# Side-chain choices in a minibinder for a DUF306 domain-containing protein

The target is a DUF306 domain-containing protein.

Target sequence: MIKLTSLFLAIALTTQCSQDETLRAYGAADRLWRLQELNGVTFSADTQLSFPEKEQVTVQGPCNRMSGTNKLPYPWFSFTLKSSTKKACPDLSQENIVIDALNNATLVEILNDVMILSNTEDLNMVFRAVD

Starting binder sequence: MSIEEVEALIRAAERRKLKYEGRVKIKQYFIGRIREKEEEEGGSSPEDEMEIMEHEMEIEILEMLIEILEMIIETLEMMVEILEMMQQ

Computed backbone of the complex, before any changes:
């Protein structure tokens, strides 16, 4: 009795319309996302993400421009670096911290002008859209 | 229902639970920003308190939905176990 009603409710709660499952469709498209905080601490080295095409991720760090992919549907995330310029600048160590964090991100959420990349442990990267 | 179909329902429920958990994280971020502003300015305004209350209420609703999804997932996992035992 309880199991039958729970199954019916499960079907109702998990049903969703067929739609584009990309992060772009859920609000990432056509915006630049500036990193604000890393693990609760203000992050001052200028870092921006963008999602110019399906599955494409572009990272503009303080030193380098990087390109990679995310092939997982929302709300999952998996960054794979594909290419990078090789410039050195004073903030290179901060750039490397961001790349390591992106490689560890497994989840994404977007609401309004905020995007959070996270995982099931301690990672928390807060981005704000640049209007 | 087949084991495969029940497992698909489990995956769909887990996906929705992750979406609600992500929404909670964003609302907690907004509350944190307001509280940092209050500490910097030495007090709170009625508008800030109302915004915090709205986020907290929405978080309570999301957490209730997450708990419901956890119960659904647990029930579906038991259904898989029962179906597997029936195939022995």
């Amino acid at each position: 009795m309880i199991k039958l009603t729970s199954l019916f409710l499960a079907i109702a709660l998990t049903t969703q319309c067929s739609q584009d499952e990309t992060l772009r469709a859920y609000g990432a498209a056509d915006r630049l996302w500036r990193l604000q905080e890393l693990n609760g601490v203000t992050f001052s080295a200028d870092t921006q993400l963008s999602f110019p095409e399906k599955e494409q991720v572009t990272v503009q760090g303080p030193c380098n421009r990087m390109s990679g992919t995310n092939k997982l549907p929302y709300p999952w995330f998996s960054f794979t670096l594909k290419s990078s310029t090789k410039k050195a600048c004073p903030d290179l160590s901060q750039e490397n911290i961001v790349i390591d964090a992106l490689n560890n991100a497994t989840l994404v959420e977007i609401l309004n002008d905020v995007m959070i990349l996270s995982n099931t442990e301690d990672l928390n990267m807060v981005f704000r859209a640049v209007d | 229902m087949s084991i495969e179909e029940v497992e698909a329902l489990i995956r769909a429920a887990e996906r929705r639970k992750l979406k609600y958990e992500g929404r909670v994280k964003i609302k907690q971020y907004f509350i944190g920003r307001i509280r940092e502003k209050e500490e910097e300015e030495g007090g709170s305004s009625p508008e800030d308190e109302m915004e915090i209350m709205e986020h907290e209420m929405e978080i309570e609703i999301l957490e209730m939905l997450i708990e419901i999804l956890e119960m659904i997932i647990e029930t579906l996992e038991m259904m898989v176990e029962i179906l597997e035992m029936m195939q022995q």

All structures and changes in binding described here are predictions, not measurements.

## The two binder helices

Round 1 makes p.Ile72Val in the binder's second helix, and predicted binding is about the same. Ile72 rests against target Leu9 and Ala10, whereas the shorter valine reaches only Ala10. Binder Met1 also leaves target Leu7, so neither lost contact seems to count for much. The starting design remains the parent sequence, the best so far and the basis for the next edit.

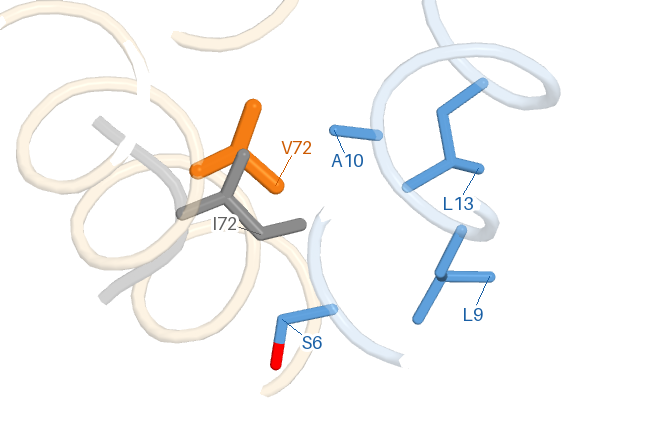
Edit p.Ile72Val near target Leu9 and Ala10, with the old side chain gray, the new one orange and target residues blue. Only one of the repeated predictions is pictured each time, with dashes for its possible hydrogen bonds; the text counts only contacts that most of the models share.

Round 2 tries p.Ile82Trp near the end of the second helix and ranks level with the parent sequence. Isoleucine only grazes target Lys3, and tryptophan, despite its size, finds no lasting partner. Ile82 stays.

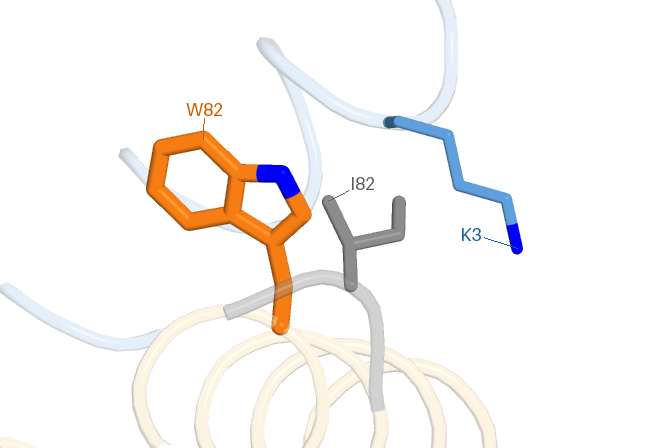
Edit p.Ile82Trp beside target Lys3.

Round 3 combines p.Arg23Gln, p.Tyr29Met and p.Phe30Trp in the first helix, and the calculation strongly disfavors it. In the parent sequence, Arg23 lies against target Leu111, Tyr29 against target Glu37, Val114 and Val126, and Phe30 against target Val114. The variant cannot be placed reliably and is dropped. Its fit to these largely nonpolar strands probably suffers, though no single edit can be blamed.

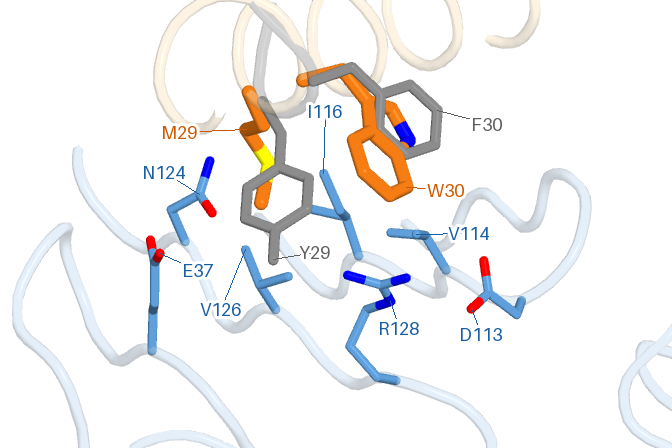
Edits p.Tyr29Met and p.Phe30Trp, overlaid on the parent pose near target Glu37, Val114 and Val126.

Round 4 makes p.Ala12Gly in the first helix, with essentially no effect on predicted binding. Without its methyl group the residue only brushes target Thr14, suggesting that this packing contributes little. The edit is not retained.

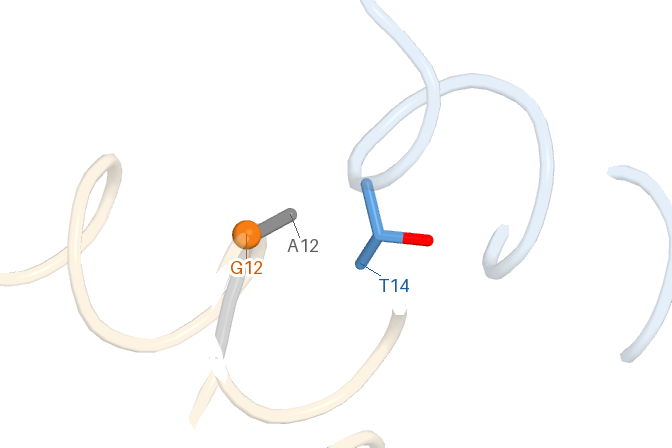
Edit p.Ala12Gly next to target Thr14.

Round 5 introduces p.Arg16Lys, p.Ile26Lys and p.Phe30Lys along the first helix and is predicted to destabilize the complex severely. Arg16 normally hydrogen-bonds to the backbone of target Leu13. Ile26 nestles among target Glu109, Ile110, Leu111, Val114 and Ile116, with Phe30 also on Val114. No dependable pose emerges, plausibly because burying charged lysines on a greasy surface is costly. All three edits are discarded.

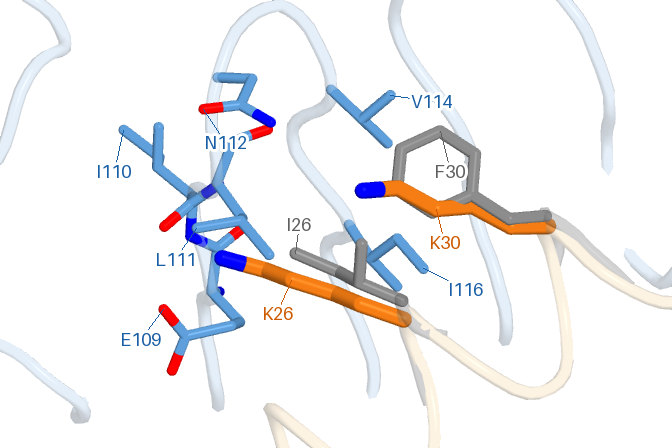
Edits p.Ile26Lys and p.Phe30Lys, superimposed on the parent pose by target Leu111, Val114 and Ile116.

Round 6 spans both helices with p.Arg16Lys, p.Arg23Asp and p.Ile72Thr, and it ranks far worse. The original residues meet target Leu13, Leu111, and Leu9 with Ala10, respectively, while the variant's placement is uncertain. Aspartate and threonine offer less hydrocarbon for packing, which may matter, but the three effects cannot be separated. None is kept.

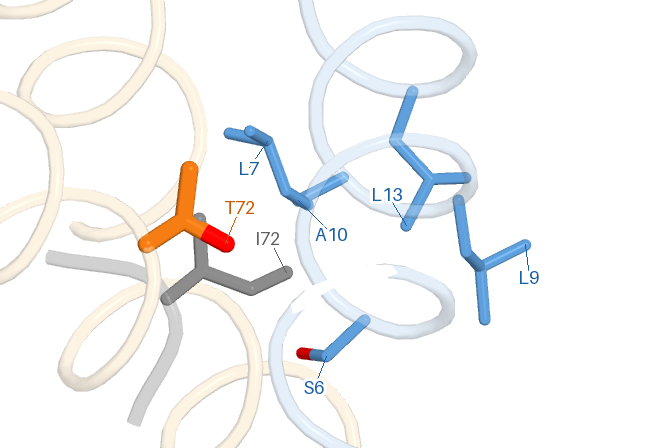
Edit p.Ile72Thr near target Leu9, Ala10 and Leu13.

## The first helix along the target's strands and loops

Round 7 tests p.Tyr29Ile alone, and binding is predicted to weaken sharply. Tyrosine spreads across target Glu37, Val114 and Val126, whereas the isoleucine variant has no trustworthy pose. Hydrophobicity alone appears insufficient here, perhaps because a short, branched side chain lacks the ring's reach and flat face. Tyr29 stays.

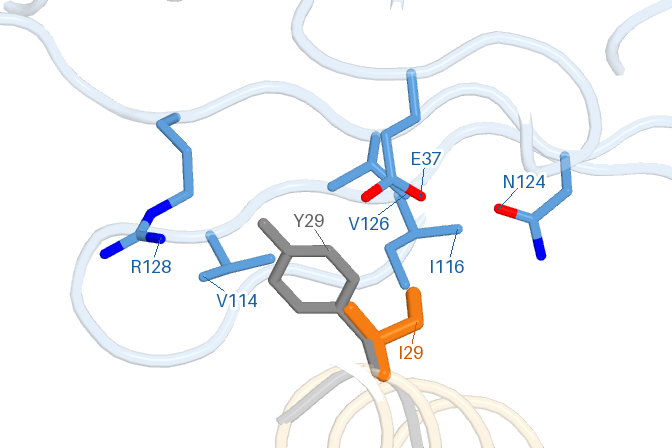
Edit p.Tyr29Ile, laid onto the parent pose beside target Glu37, Val114 and Val126.

Round 8 makes p.Lys25Tyr, one helical turn away, and is expected to hurt greatly. Lysine donates a hydrogen bond to target Ser118 on a strand. With tyrosine the model settles on no clear arrangement, possibly because a rigid ring cannot fit where a flexible chain does. The edit is set aside.

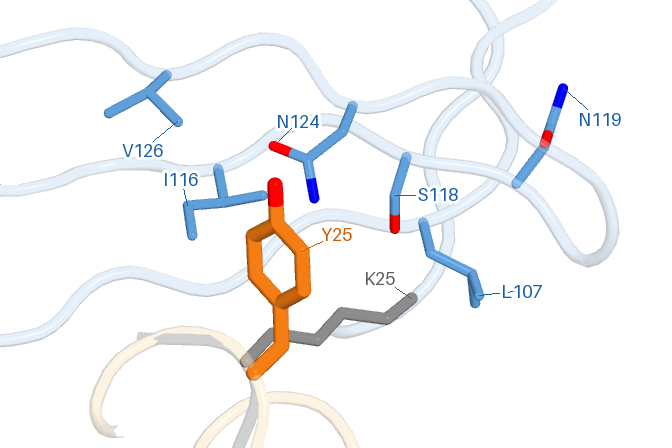
Edit p.Lys25Tyr, overlaid on the parent pose near target Ile116 and Ser118.

Round 9 tries p.Arg16Trp in the first helix and ranks worse. Tryptophan lies against target Leu13 and Gln16 but gives up arginine's hydrogen bond to the Leu13 backbone. Binder Met1 and Ala12 also lose target Leu7 and Thr14, respectively. The new packing apparently fails to repay these losses, and Arg16 remains.

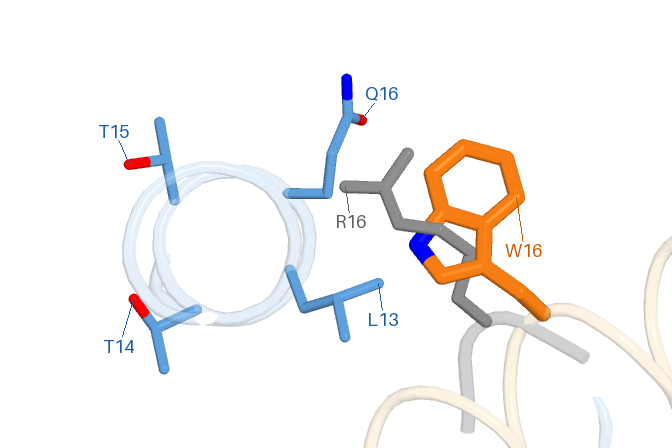
Edit p.Arg16Trp alongside target Leu13, Thr14 and Gln16.

Round 10 places p.Arg11Trp early in the first helix and is predicted to strengthen binding. Arginine has no consistent partner, while tryptophan settles against target Trp76 in a loop. Bringing two aromatic side chains together probably shields more nonpolar surface from water. This variant becomes the parent sequence.

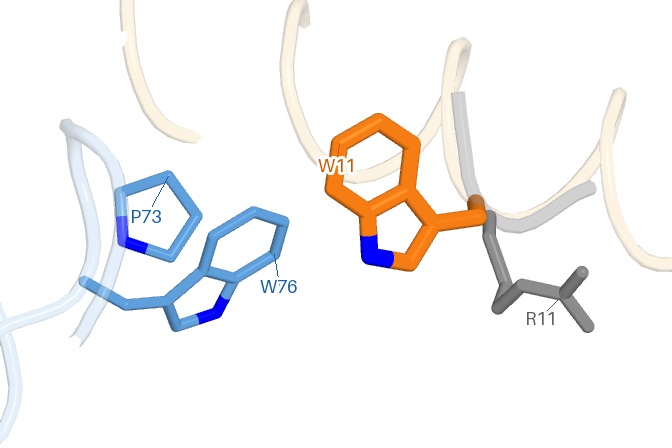
Edit p.Arg11Trp with target Pro73 and Trp76.

Round 11 makes p.Ile26Phe, which the calculation heavily disfavors. Isoleucine fits among the target strand residues from Glu109 to Ile116, but the phenylalanine variant cannot be positioned with confidence. Since both side chains are hydrophobic, size or shape is the likely problem. Ile26 is retained.

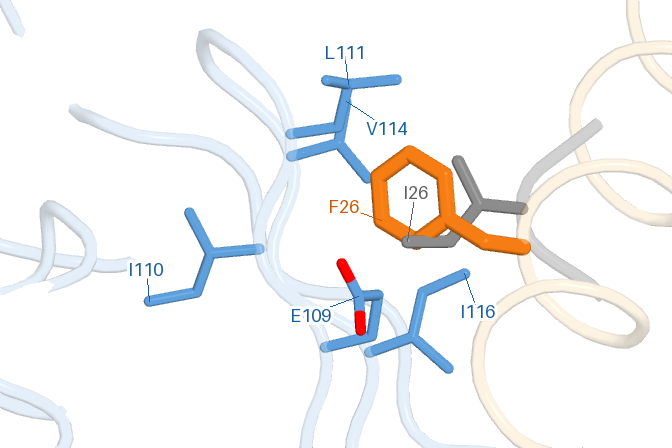
Edit p.Ile26Phe among target Glu109, Ile110, Leu111, Val114 and Ile116.

Round 12 introduces p.Ala8Lys near the start of the first helix, and the ranking hardly moves. Neither residue engages the target steadily, and binder Met79 parts from target Leu7 at no evident cost. The parent sequence is unchanged.

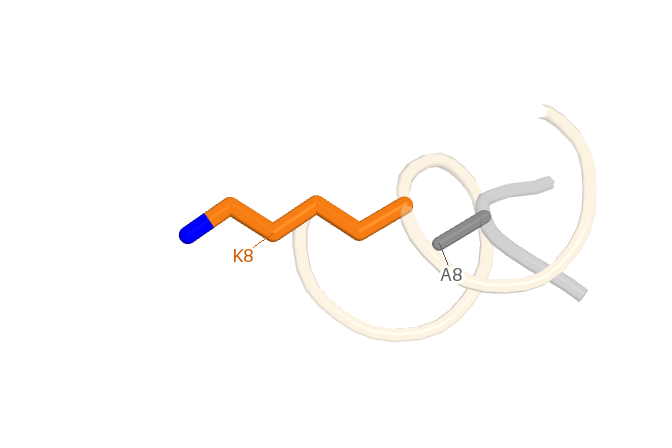
Edit p.Ala8Lys, with no target residue near enough to draw.

## Around the target's Pro75 and Trp76 loop

Round 13 combines p.Arg15Gln and p.Leu18Thr in the first helix with p.Gln87Leu in the second, and it ranks far worse. Arg15 hydrogen-bonds to the backbone of target Tyr74 and lies over target Pro75 and Trp76. Glutamine instead bonds to and rests on Trp76 alone. Thr18 likewise keeps only Trp76, losing leucine's contacts with target Pro75 and Leu107, and position 87 has no steady partner either way.

Elsewhere, binder Leu9, Trp11 and Met79 lose target Ile11, Trp76 and Leu7, respectively, although binder Phe30 gains target Leu111. A looser hold on the loop is a plausible explanation, and the set is dropped.

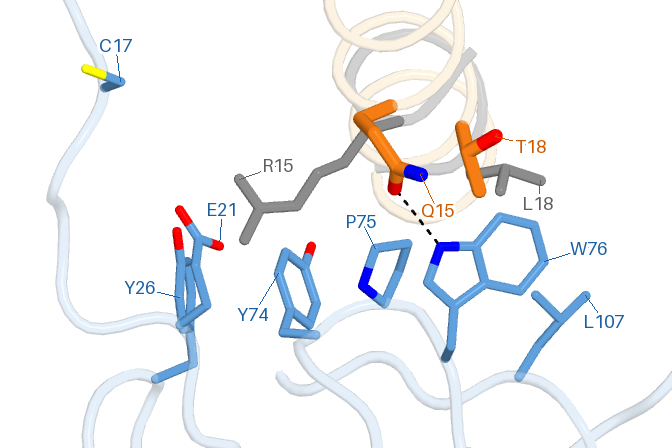
Edits p.Arg15Gln and p.Leu18Thr near target Tyr74, Pro75, Trp76 and Leu107.

Round 14 combines p.Leu18Thr, p.Gly22Asn and p.Lys25Arg in the first helix, and the calculation favors it. Thr18 gives up target Leu107 but holds Pro75 and Trp76. Where glycine only skims target Glu109, Asn22 leans on it and hydrogen-bonds to the backbones of target Pro75 and Val108. Arg25 bonds to and lies against target Ser118, which lysine merely brushes in the current parent sequence.

Binder Trp11, Tyr29 and Phe30 also gain target Pro73, Ile116 and Leu111, respectively. All three edits enter the parent sequence, with the credit belonging to the set. Threonine's presence in both this round and round 13 casts suspicion on p.Arg15Gln there, without isolating it.

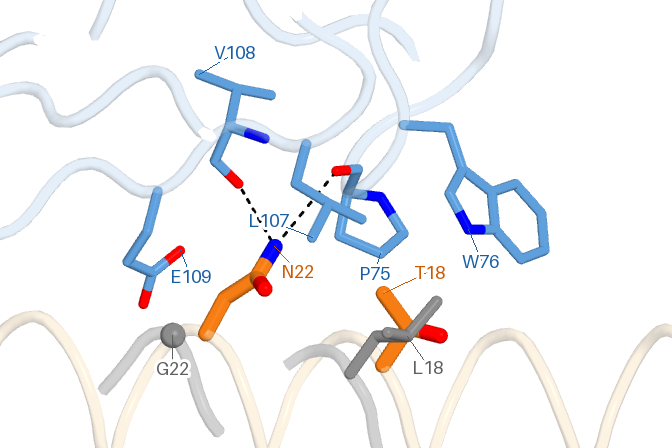
Edits p.Leu18Thr and p.Gly22Asn by target Pro75, Trp76, Val108 and Glu109.

Round 15 makes p.Thr18Tyr and is predicted to destabilize the complex greatly. Threonine tucks against target Pro75 and Trp76, while tyrosine leaves the binding geometry unresolved. Both leucine and threonine can be accommodated, so the ring is probably too large. Thr18 stays.

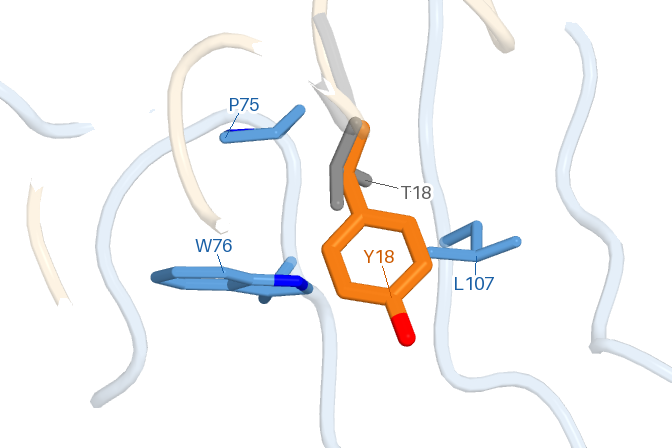
Edit p.Thr18Tyr, superimposed on the parent pose at target Pro75, Trp76 and Leu107.

## The second helix and the strand-facing surface of the first

Round 16 tries p.Met78Arg in the second helix and is expected to hurt. Neither side chain has a stable contact with the target, so the contacts do not explain the result. Methionine is kept.

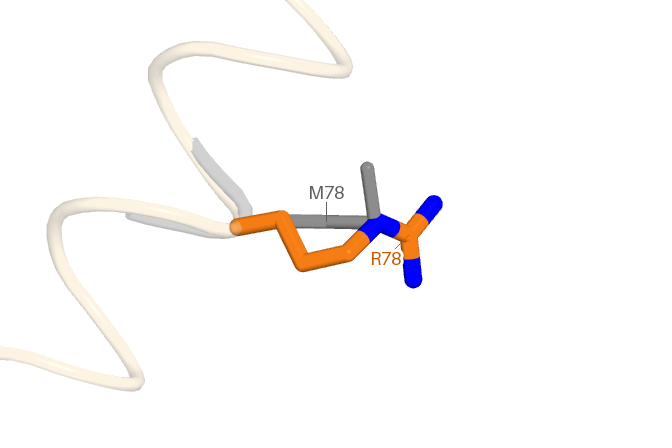
Edit p.Met78Arg, with the old binder laid onto the new pose and no target residue close enough to show.

Round 17 makes p.Tyr29Ser in the first helix and ranks much worse. Tyrosine now covers target Val114, Ile116 and Val126, and the serine variant yields no reliable pose. Serine offers a hydroxyl and isoleucine, in round 7, offers hydrophobicity, yet neither suffices, which points to the ring itself. Tyr29 remains.

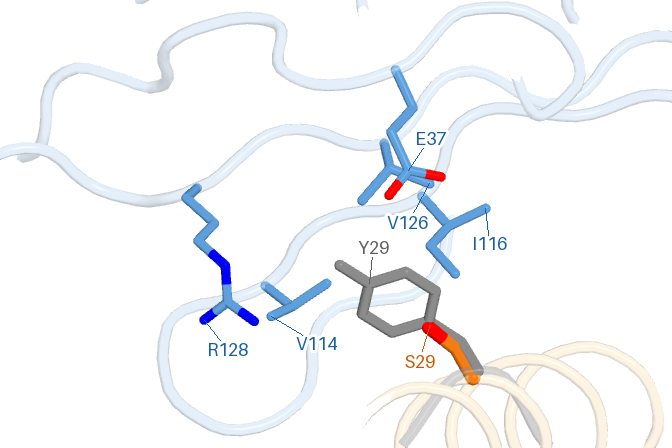
Edit p.Tyr29Ser, laid onto the parent pose over target Val114, Ile116 and Val126.

Round 18 applies p.Asn22Gly, restoring the starting residue, and is predicted to stabilize the complex. Asparagine's hydrogen bonds to target Pro75 and Val108 disappear, glycine scarcely reaches target Glu109, and binder Arg25 loses its bond to target Ser118. These losses do not explain the gain. Perhaps asparagine crowds the interface, or its bonds do not repay the cost of shedding water. The edit is carried forward.

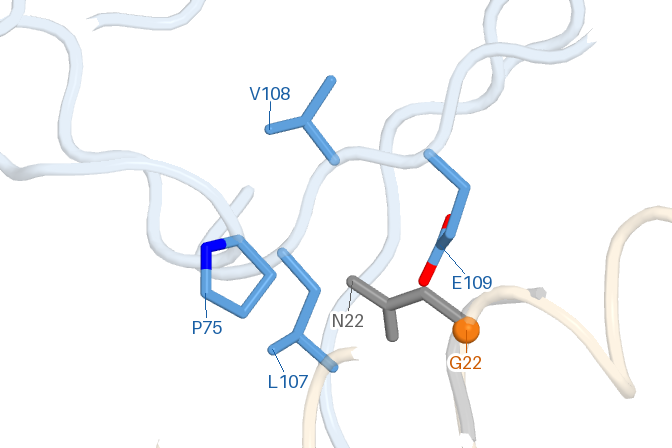
Edit p.Asn22Gly near target Pro75, Val108 and Glu109.

Round 19 makes p.Ile26Leu, and predicted binding weakens greatly. Leucine keeps target Glu109, Ile110 and Leu111 but loses Val114 and Ile116, while binder Arg23 picks up target Leu111. The two side chains are isomers, so the position of the branch seems to decide the fit. The edit is rejected.

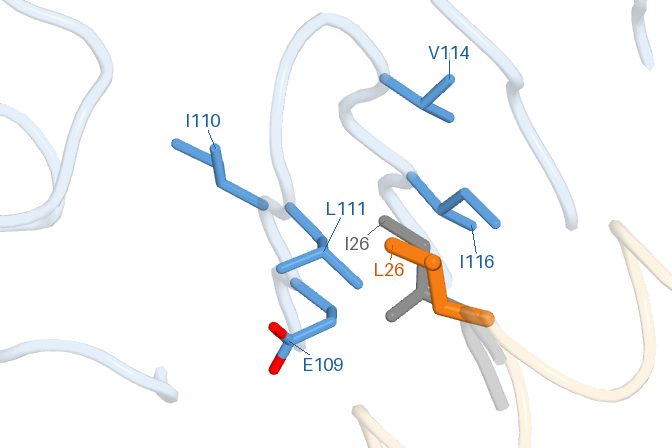
Edit p.Ile26Leu among target Glu109, Ile110, Leu111, Val114 and Ile116.

## The whole interface

The best design comes from round 18. It differs from the start by p.Arg11Trp, p.Leu18Thr and p.Lys25Arg, ranks far better, and has a confidently predicted interface.

Final binder sequence: MSIEEVEALIWAAERRKTKYEGRVRIKQYFIGRIREKEEEEGGSSPEDEMEIMEHEMEIEILEMLIEILEMIIETLEMMVEILEMMQQ

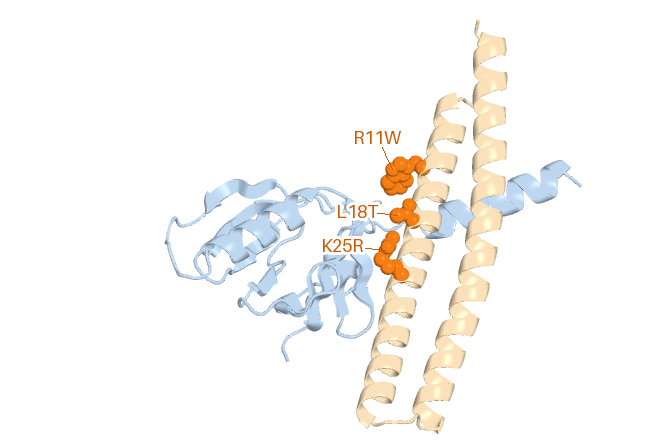
The final complex, with the target pale blue, the binder pale orange and side chains that differ from the start as orange spheres.

The predictions favor a binder whose first helix bridges two target patches. At the loop from target Pro73 to Trp76, they favor tryptophan at binder position 11, covering Pro73 and Trp76. Binder Arg15 supplies a hydrogen bond to the loop's backbone, and binder Lys19 lies along Tyr74 and Pro75. Position 18 suits a modest side chain, and position 22 does better with glycine than asparagine.

On the target strands, the predictions favor isoleucine at binder position 26 and tyrosine at 29, with Phe30 covering target Leu111 and Val114. Position 25 accepts a flexible, basic side chain, although the contributions of Arg25 and Thr18 are never separated. Binder Arg33 forms a salt bridge with target Glu37 but sits near the like charge of target Arg128, and its value is untested.

The calculations argue against tyrosine at binder positions 18 or 25, tryptophan at 16, arginine at 78, smaller side chains at 29, and even conservative replacements of Ile26. Lysines on the nonpolar strand patch also look risky, though they appear only in combination. Overall, a close fit in shape seems to matter more to predicted binding than extra bulk or extra hydrogen bonds.